The target was PaREP5ab, from Pyrobaculum: MLKGSLKTAVPYVQSKYYTEEVRRRLIALLDKEIKDYTWDDVAELERIAEAIYNEYIETGMEDLLDYYPKLMTYIAVVRGLIRRREMEKKTQGGAVV

The starting design was a minibinder of 63 residues: SAEERRFEELRAYMREIFRRFGLPESLEEVEEEFAYVHRRLGGDEARYRMALELLREVWAELR

A model of the two together, with the target as the first chain:
């Protein structure tokens, strides 16, 4: 929103990405048992990770940077475990390591 | 330093992950997913490499 004058409109930064609702969803997802995770749950975790990173970029809040790599690690491990279960199910009695 | 603290917290967290989900016999699928997550979510290449090396160190420690 430019006015074409020397006045500067300084936008106020507001928290739009990592909201209370997003935080509540994250907690609910982290409480699930590994056997109950779905690819839809993983996609949601990935969107939450994006929200956390975007909020960090916007605000510089150090707590978000402290948390972000932990969540990335968790998502990667969960994805690997789901894929291993799917691979084992497909082989139907053959061992897959 | 703050970076050293984050590193040690991440190490402790990775130990807790393996406790919760069990220690995999091989890291290959987890490492592939780690690379995918890094590519999708963006981020510092150096931080990715540090996290991957830490994952390998923790896995080797616990196996």
């Amino acid at each position: 929103m430019l006015k074409g004058s020397l006045k500067t409109a300084v936008p106020y930064v507001q928290s739009k990405y990592y909201t209370e609702e997003v935080r509540r969803r994250l907690i609910a997802l982290l409480d699930k048992e590994i056997k109950d995770y779905t690819w839809d749950d993983v996609a949601e975790l990935e969107r939450i990770a994006e929200a956390i990173y975007n909020e960090y970029i916007e605000t510089g809040m150090e707590d978000l940077l402290d948390y972000y790599p932990k969540l990335m690690t968790y998502i990667a491990v969960v994805r690997g475990l789901i894929r291993r279960r799917e691979m084992e199910k497909k082989t139907q009695g053959g061992a897959v390591v | 330093s703050a970076e050293e603290r984050r590193f040690e917290e991440l190490r402790a967290y990775m130990r807790e992950i393996f406790r919760r989900f069990g220690l995999p016999e091989s890291l290959e699928e987890v490492e592939e997913e780690f690379a995918y997550v890094h590519r999708r979510l963006g981020g510092d290449e150096a931080r990715y490499r540090m996290a991957l090396e830490l994952l390998r160190e923790v896995w080797a420690e616990l196996r």

The site was largely helical. Target residues P69, M72, T73, Y74, A76, V77 and L81 formed a mostly nonpolar strip, with E62, D66 and K70 toward one end and R79, R83 and R84 toward the other. The first two of the binder's three helices lay against this surface.

Each design was compared with the baseline, the best design up to that point, beginning with the starting sequence. All structures and outcomes were predicted by a model, not measured, and real binding may differ.

## Design 1: R5K+E9Q+I17Y

In the binder's first helix, R5 had no consistent partner, E9 formed a salt bridge with target K70, and I17 rested on target Y74 and V77. Changing all three gave a design that scored far below the baseline. The model could not place it reliably, leaving no contacts to interpret. A lost charge pair or crowding by the tyrosine may have been responsible.

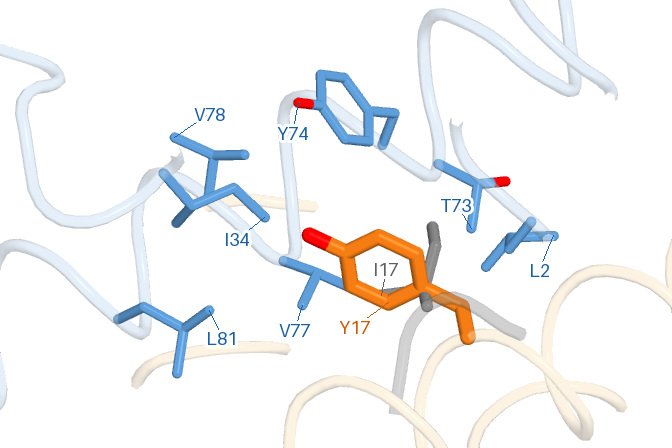
I17Y is shown near target Y74 and V77, with the old side chain in gray, the new one in orange and target residues in blue. Only one of the repeated predictions is pictured each time, with dashes for its possible hydrogen bonds; only those that persist from model to model count as bonds in the text.

## Design 2: R6V+E33V

Valine replaced R6, which paired with target E62 and D66, and second-helix E33, which touched target A76 and paired with R79 and R83. The calculation strongly disfavored this design and gave no dependable binding arrangement. Removing complementary charges at both ends of the site was a plausible cause.

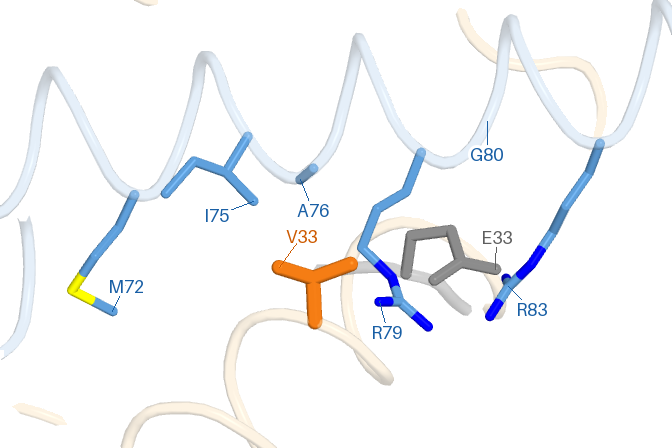
E33V is shown with target A76, R79 and R83.

## Design 3: R20K+F21V+L54V

Of these three binder residues, only F21, late in the first helix, had steady contacts, lying against target I34, Y74 and L81. Its neighbor R20 and third-helix L54 had none. By the model, the design was far more likely to bind, and it became the baseline.

K20 grazed target M1 and L2, V21 retained only target L81, and V54 had no regular partner. Elsewhere, binder Y13, F18 and V37 gained contacts with target T73, V77 and I75, respectively. The helices may have settled better on the strip, but no single change could be credited.

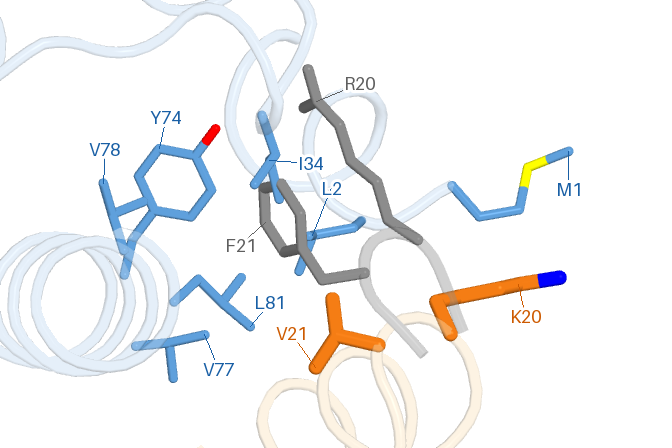
F21V and R20K are shown with target M1, L2, I34, Y74 and L81.

## Design 4: V21I

Binder V21, which touched target L81, was enlarged by one carbon to isoleucine. The result scored far below the baseline. I21 still touched the same leucine, so the contacts did not explain the drop.

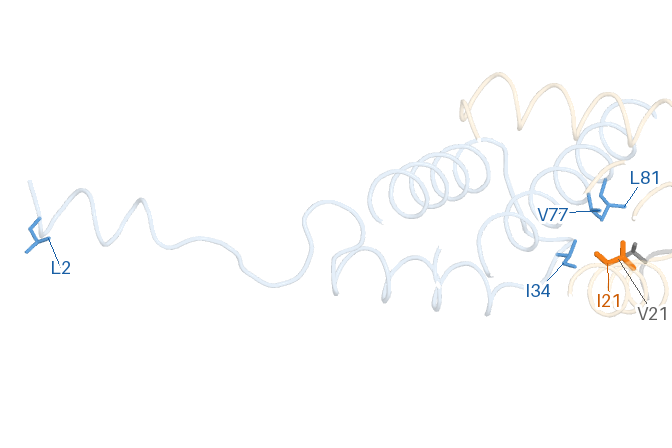
V21I is shown beside target V77 and L81.

## Design 5: R47F

Phenylalanine replaced third-helix R47, which lay along target L65 and P69. This made binding less likely, by the model. F47 kept only the P69 contact, and binder V37 and D44 lost their packing against target I75 and Y53. Although other contacts appeared, a rigid ring may have fitted this edge less well than the long, flexible arginine.

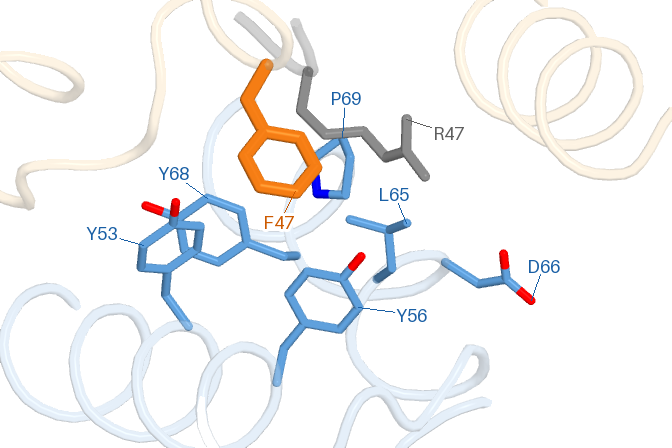
R47F is shown with target L65, Y68 and P69.

## Design 6: E9W+I17L

Before these first-helix changes, E9 paired with target K70, and I17 touched target L2 and V77. The pair was heavily disfavored by the calculation. W9 leaned on K70 but could not form a salt bridge, while L17 added target Y74. Binder L10, V37 and L41 each lost packing, suggesting a disturbed fit as well as a lost charge pair.

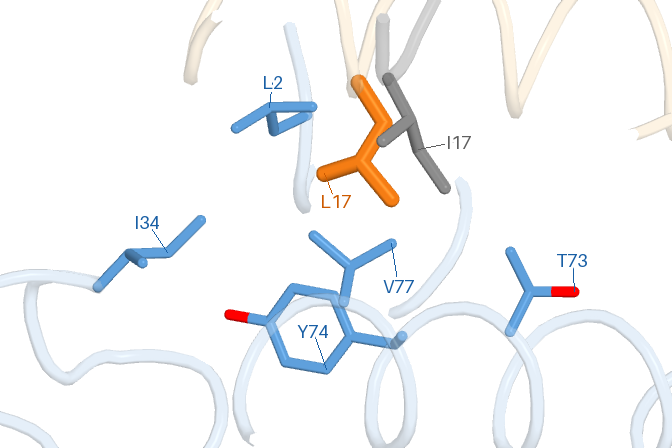
I17L is shown among target L2, Y74 and V77.

## Design 7: Y36E

Second-helix Y36, which rested against target R79, became glutamate. The design scored above the baseline and replaced it. E36 only brushed R79, while binder R40 lost a salt bridge to target E50 and came close to the like-charged R79. These contacts offered no clear explanation, although an added negative charge may have suited the arginine-rich end of the site.

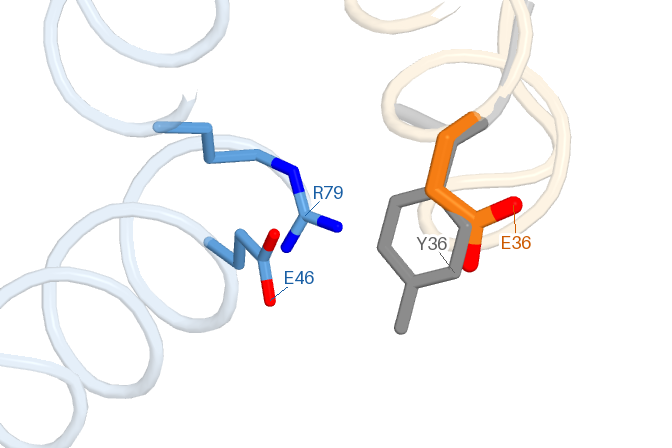
Y36E is shown with target E46 and R79.

## Design 8: V21F+G43L

Binder V21, touching only target L81, reverted to phenylalanine. Leucine replaced G43, which sat in the loop after the second helix and scarcely reached target Y53 and Y68. The calculation favored the combination, and both changes were carried forward.

F21 nestled among target I34, Y37, Y74, V77, V78 and L81. L43 lay against target E50, Y53 and Y68, with a backbone hydrogen bond to Y53. Binder K20 also reached target I34 and hydrogen-bonded to Y74 and the L30 backbone. Greater burial of nonpolar surface at two separate patches probably helped, though the share of each change was unknown.

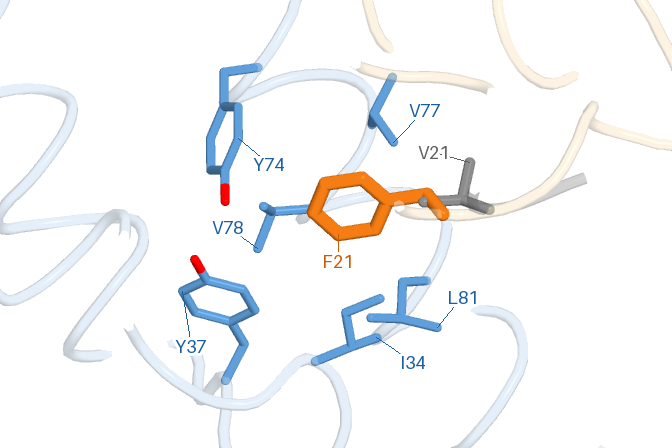
V21F is shown among target I34, Y37, Y74, V77, V78 and L81.

## Design 9: D44P

Proline replaced binder loop residue D44, which touched target Y53 and Y68 and hydrogen-bonded to the former. The model rated this design less likely to bind. P44 kept only the packing on Y53, and binder L43 lost its backbone hydrogen bond to that tyrosine. Proline, rigid and without a polar side chain, probably disturbed the loop's fit, and new salt bridges from binder R47 to target E62 and D66 did not compensate.

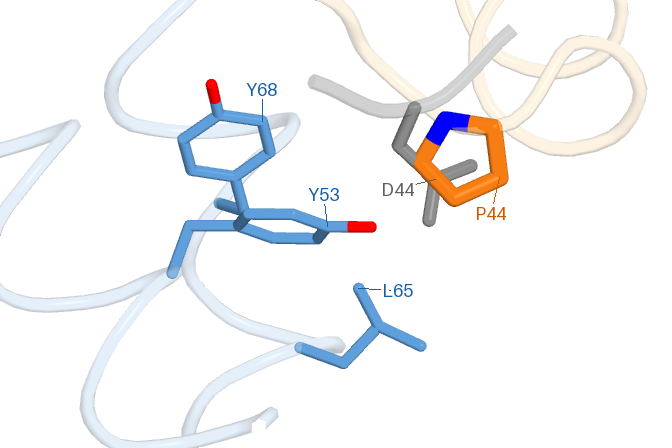
D44P is shown with target Y53, L65 and Y68.

## Design 10: E33S

Binder E33, which lay over target A76, R79 and G80 and formed salt bridges with R79 and R83, was shortened to serine. This single change scored far below the baseline. S33 reached only A76, and although binder E36 took up a salt bridge with target R79, it was apparently no substitute. The position seemed to need the reach and charge of glutamate.

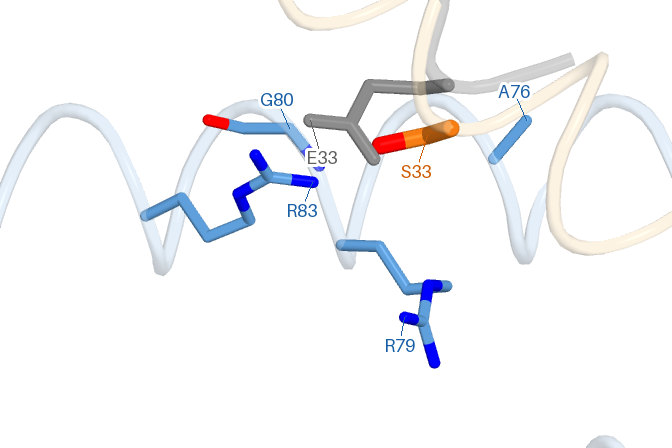
E33S is shown with target A76, R79, G80 and R83.

## Design 11: I17F+K20I

In the baseline, binder I17 sat on target T73, Y74 and V77, while K20 touched target I34 and hydrogen-bonded to Y74 and the L30 backbone. With both changed, predicted binding became much less likely. F17 exchanged target T73 for L2, and I20 met target M1 and L2 in place of the lysine's partners. Binder F21 lost target Y37 and Y74, and E9 lost its salt bridge. The added bulk or the missing hydrogen bonds may have unseated the first helix.

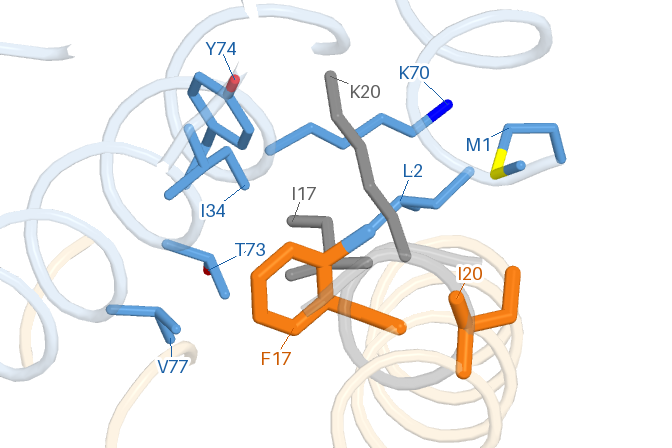
I17F and K20I are shown with target M1, L2, I34, Y74 and V77.

## Design 12: E36D+L43I

Two conservative changes altered binder E36, which by now rested on target R79, and L43, which engaged target E50, Y53 and Y68. The calculation strongly disfavored them. D36 formed a salt bridge with R79, but I43 touched only target Y68 and M72, giving up the hydrogen bond to Y53. Binder K20 also lost target L30 and I34. Isoleucine branches nearer the backbone than leucine and may have suited the loop poorly, though the shorter acid could also have contributed.

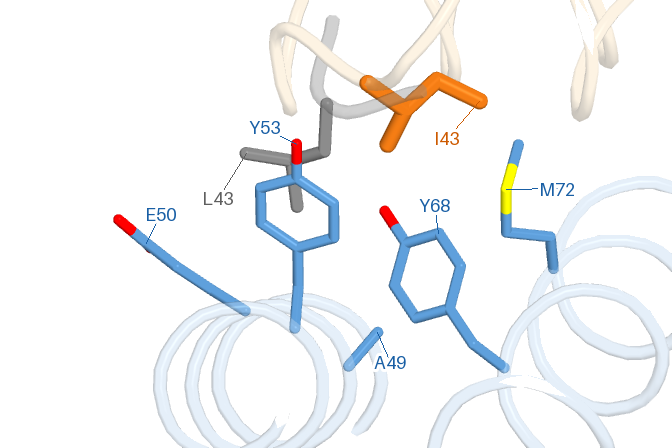
L43I is shown with target E50, Y53, Y68 and M72.

## Design 13: R6T+E33L

Uncharged residues replaced binder R6, paired with target E62 and D66, and E33, paired with target R79 and R83. The design scored below the baseline. T6 hydrogen-bonded to D66, L33 covered target A76 and G80, and binder E36 took over salt bridges to both arginines, while K20 lost its hydrogen bonds. The substitute contacts may explain why the penalty was milder than for E33S.

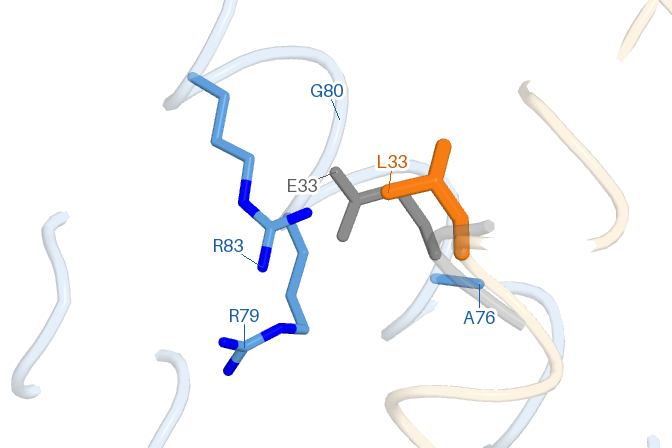
E33L is shown against target A76, R79, G80 and R83.

## Design 14: K20W+E33W+F34S

Tryptophans replaced binder K20, which engaged target L30, I34 and Y74, and E33, the partner of target R79 and R83. Serine replaced F34, which covered target T73 and A76. By the model, this design was far less likely to bind, and its placement on the target was uncertain. Added bulk, lost polar contacts and removal of a central aromatic ring were all possible causes.

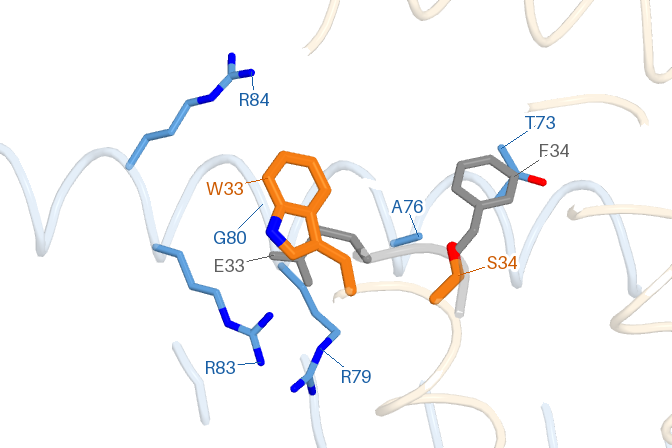
E33W and F34S are shown with target T73, A76, R79 and R83.

## Design 15: E9D+D44P

Binder E9, the partner of target K70, was shortened, and proline again replaced D44, which contacted target Y53 and Y68. The calculation disfavored the pair. D9 preserved its salt bridge, although binder R6 lost its own to target E62. P44 again lacked the hydrogen bond to Y53 and the contact with Y68. Given design 9, the proline alone could have accounted for the decline.

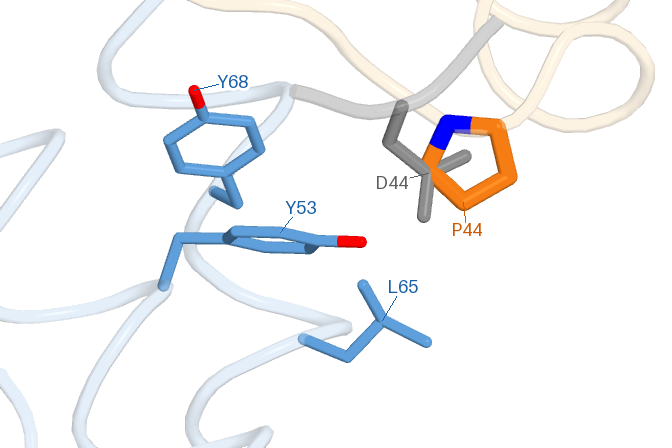
D44P is shown beside target Y53 and Y68.

## Design 16: R47A+A51P

In the third helix, alanine replaced R47, which lay on target L65, Y68 and P69, and proline replaced A51, which skimmed target P69 and T73. The design scored far below the baseline. The binder shifted, bringing A47 against target Y53 and P51 against P69, while binder K20 lost its hydrogen bonds. Proline may have distorted the helix, and the missing arginine may have added to the cost, in keeping with design 5.

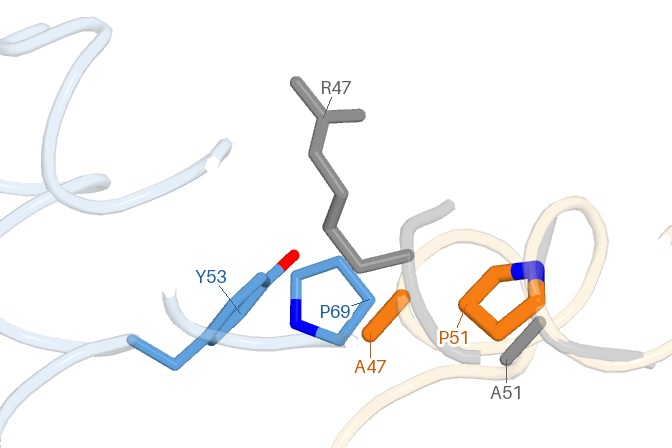
R47A and A51P are shown with target Y53 and P69, with the old binder superimposed on the new pose.

## What the predictions favored

Design 8 was the best overall and scored far above the start, with a confidently predicted interface. It carried R20K+Y36E+G43L+L54V, position 21 having returned to phenylalanine.

Its sequence was: SAEERRFEELRAYMREIFRKFGLPESLEEVEEEFAEVHRRLGLDEARYRMALEVLREVWAELR

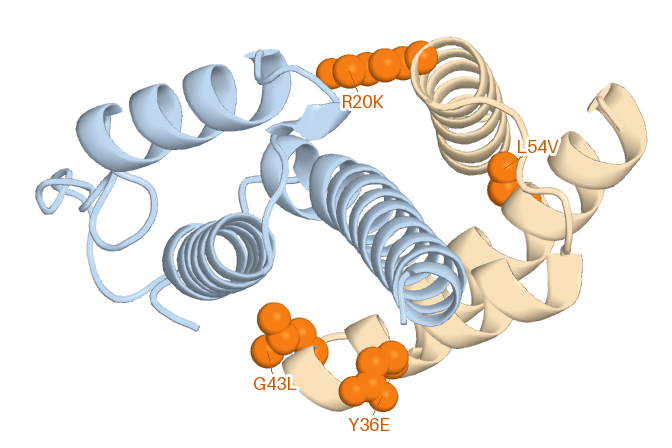
The final complex is shown with the target in pale blue, the binder in pale orange and side chains that differ from the start as orange spheres.

The predictions favored a binder with a nonpolar center and complementary charges at either end. Binder L10, M14, I17, F34 and V37 covered the target's central strip, while F21 filled the patch around target I34 and L81, with K20 hydrogen-bonding beside it. Valine at 21 also appeared in a favored design, but isoleucine was strongly disfavored.

Facing the target's arginines, single changes supported glutamate at binder positions 33 and 36. At the other end, binder R6 and E9 matched target E62, D66 and K70, although they were only changed in combinations. Around target Y53 and Y68, the preferred arrangement was leucine at binder position 43, a hydrogen-bonding aspartate at 44 and a long arginine at 47.

The calculations argued against removing the charge at binder position 33, placing proline at 44 or replacing R47. Less directly, since other changes accompanied them, they also argued against aromatic residues at 17, bulky nonpolar residues at 20, isoleucine at 43 and proline within the third helix.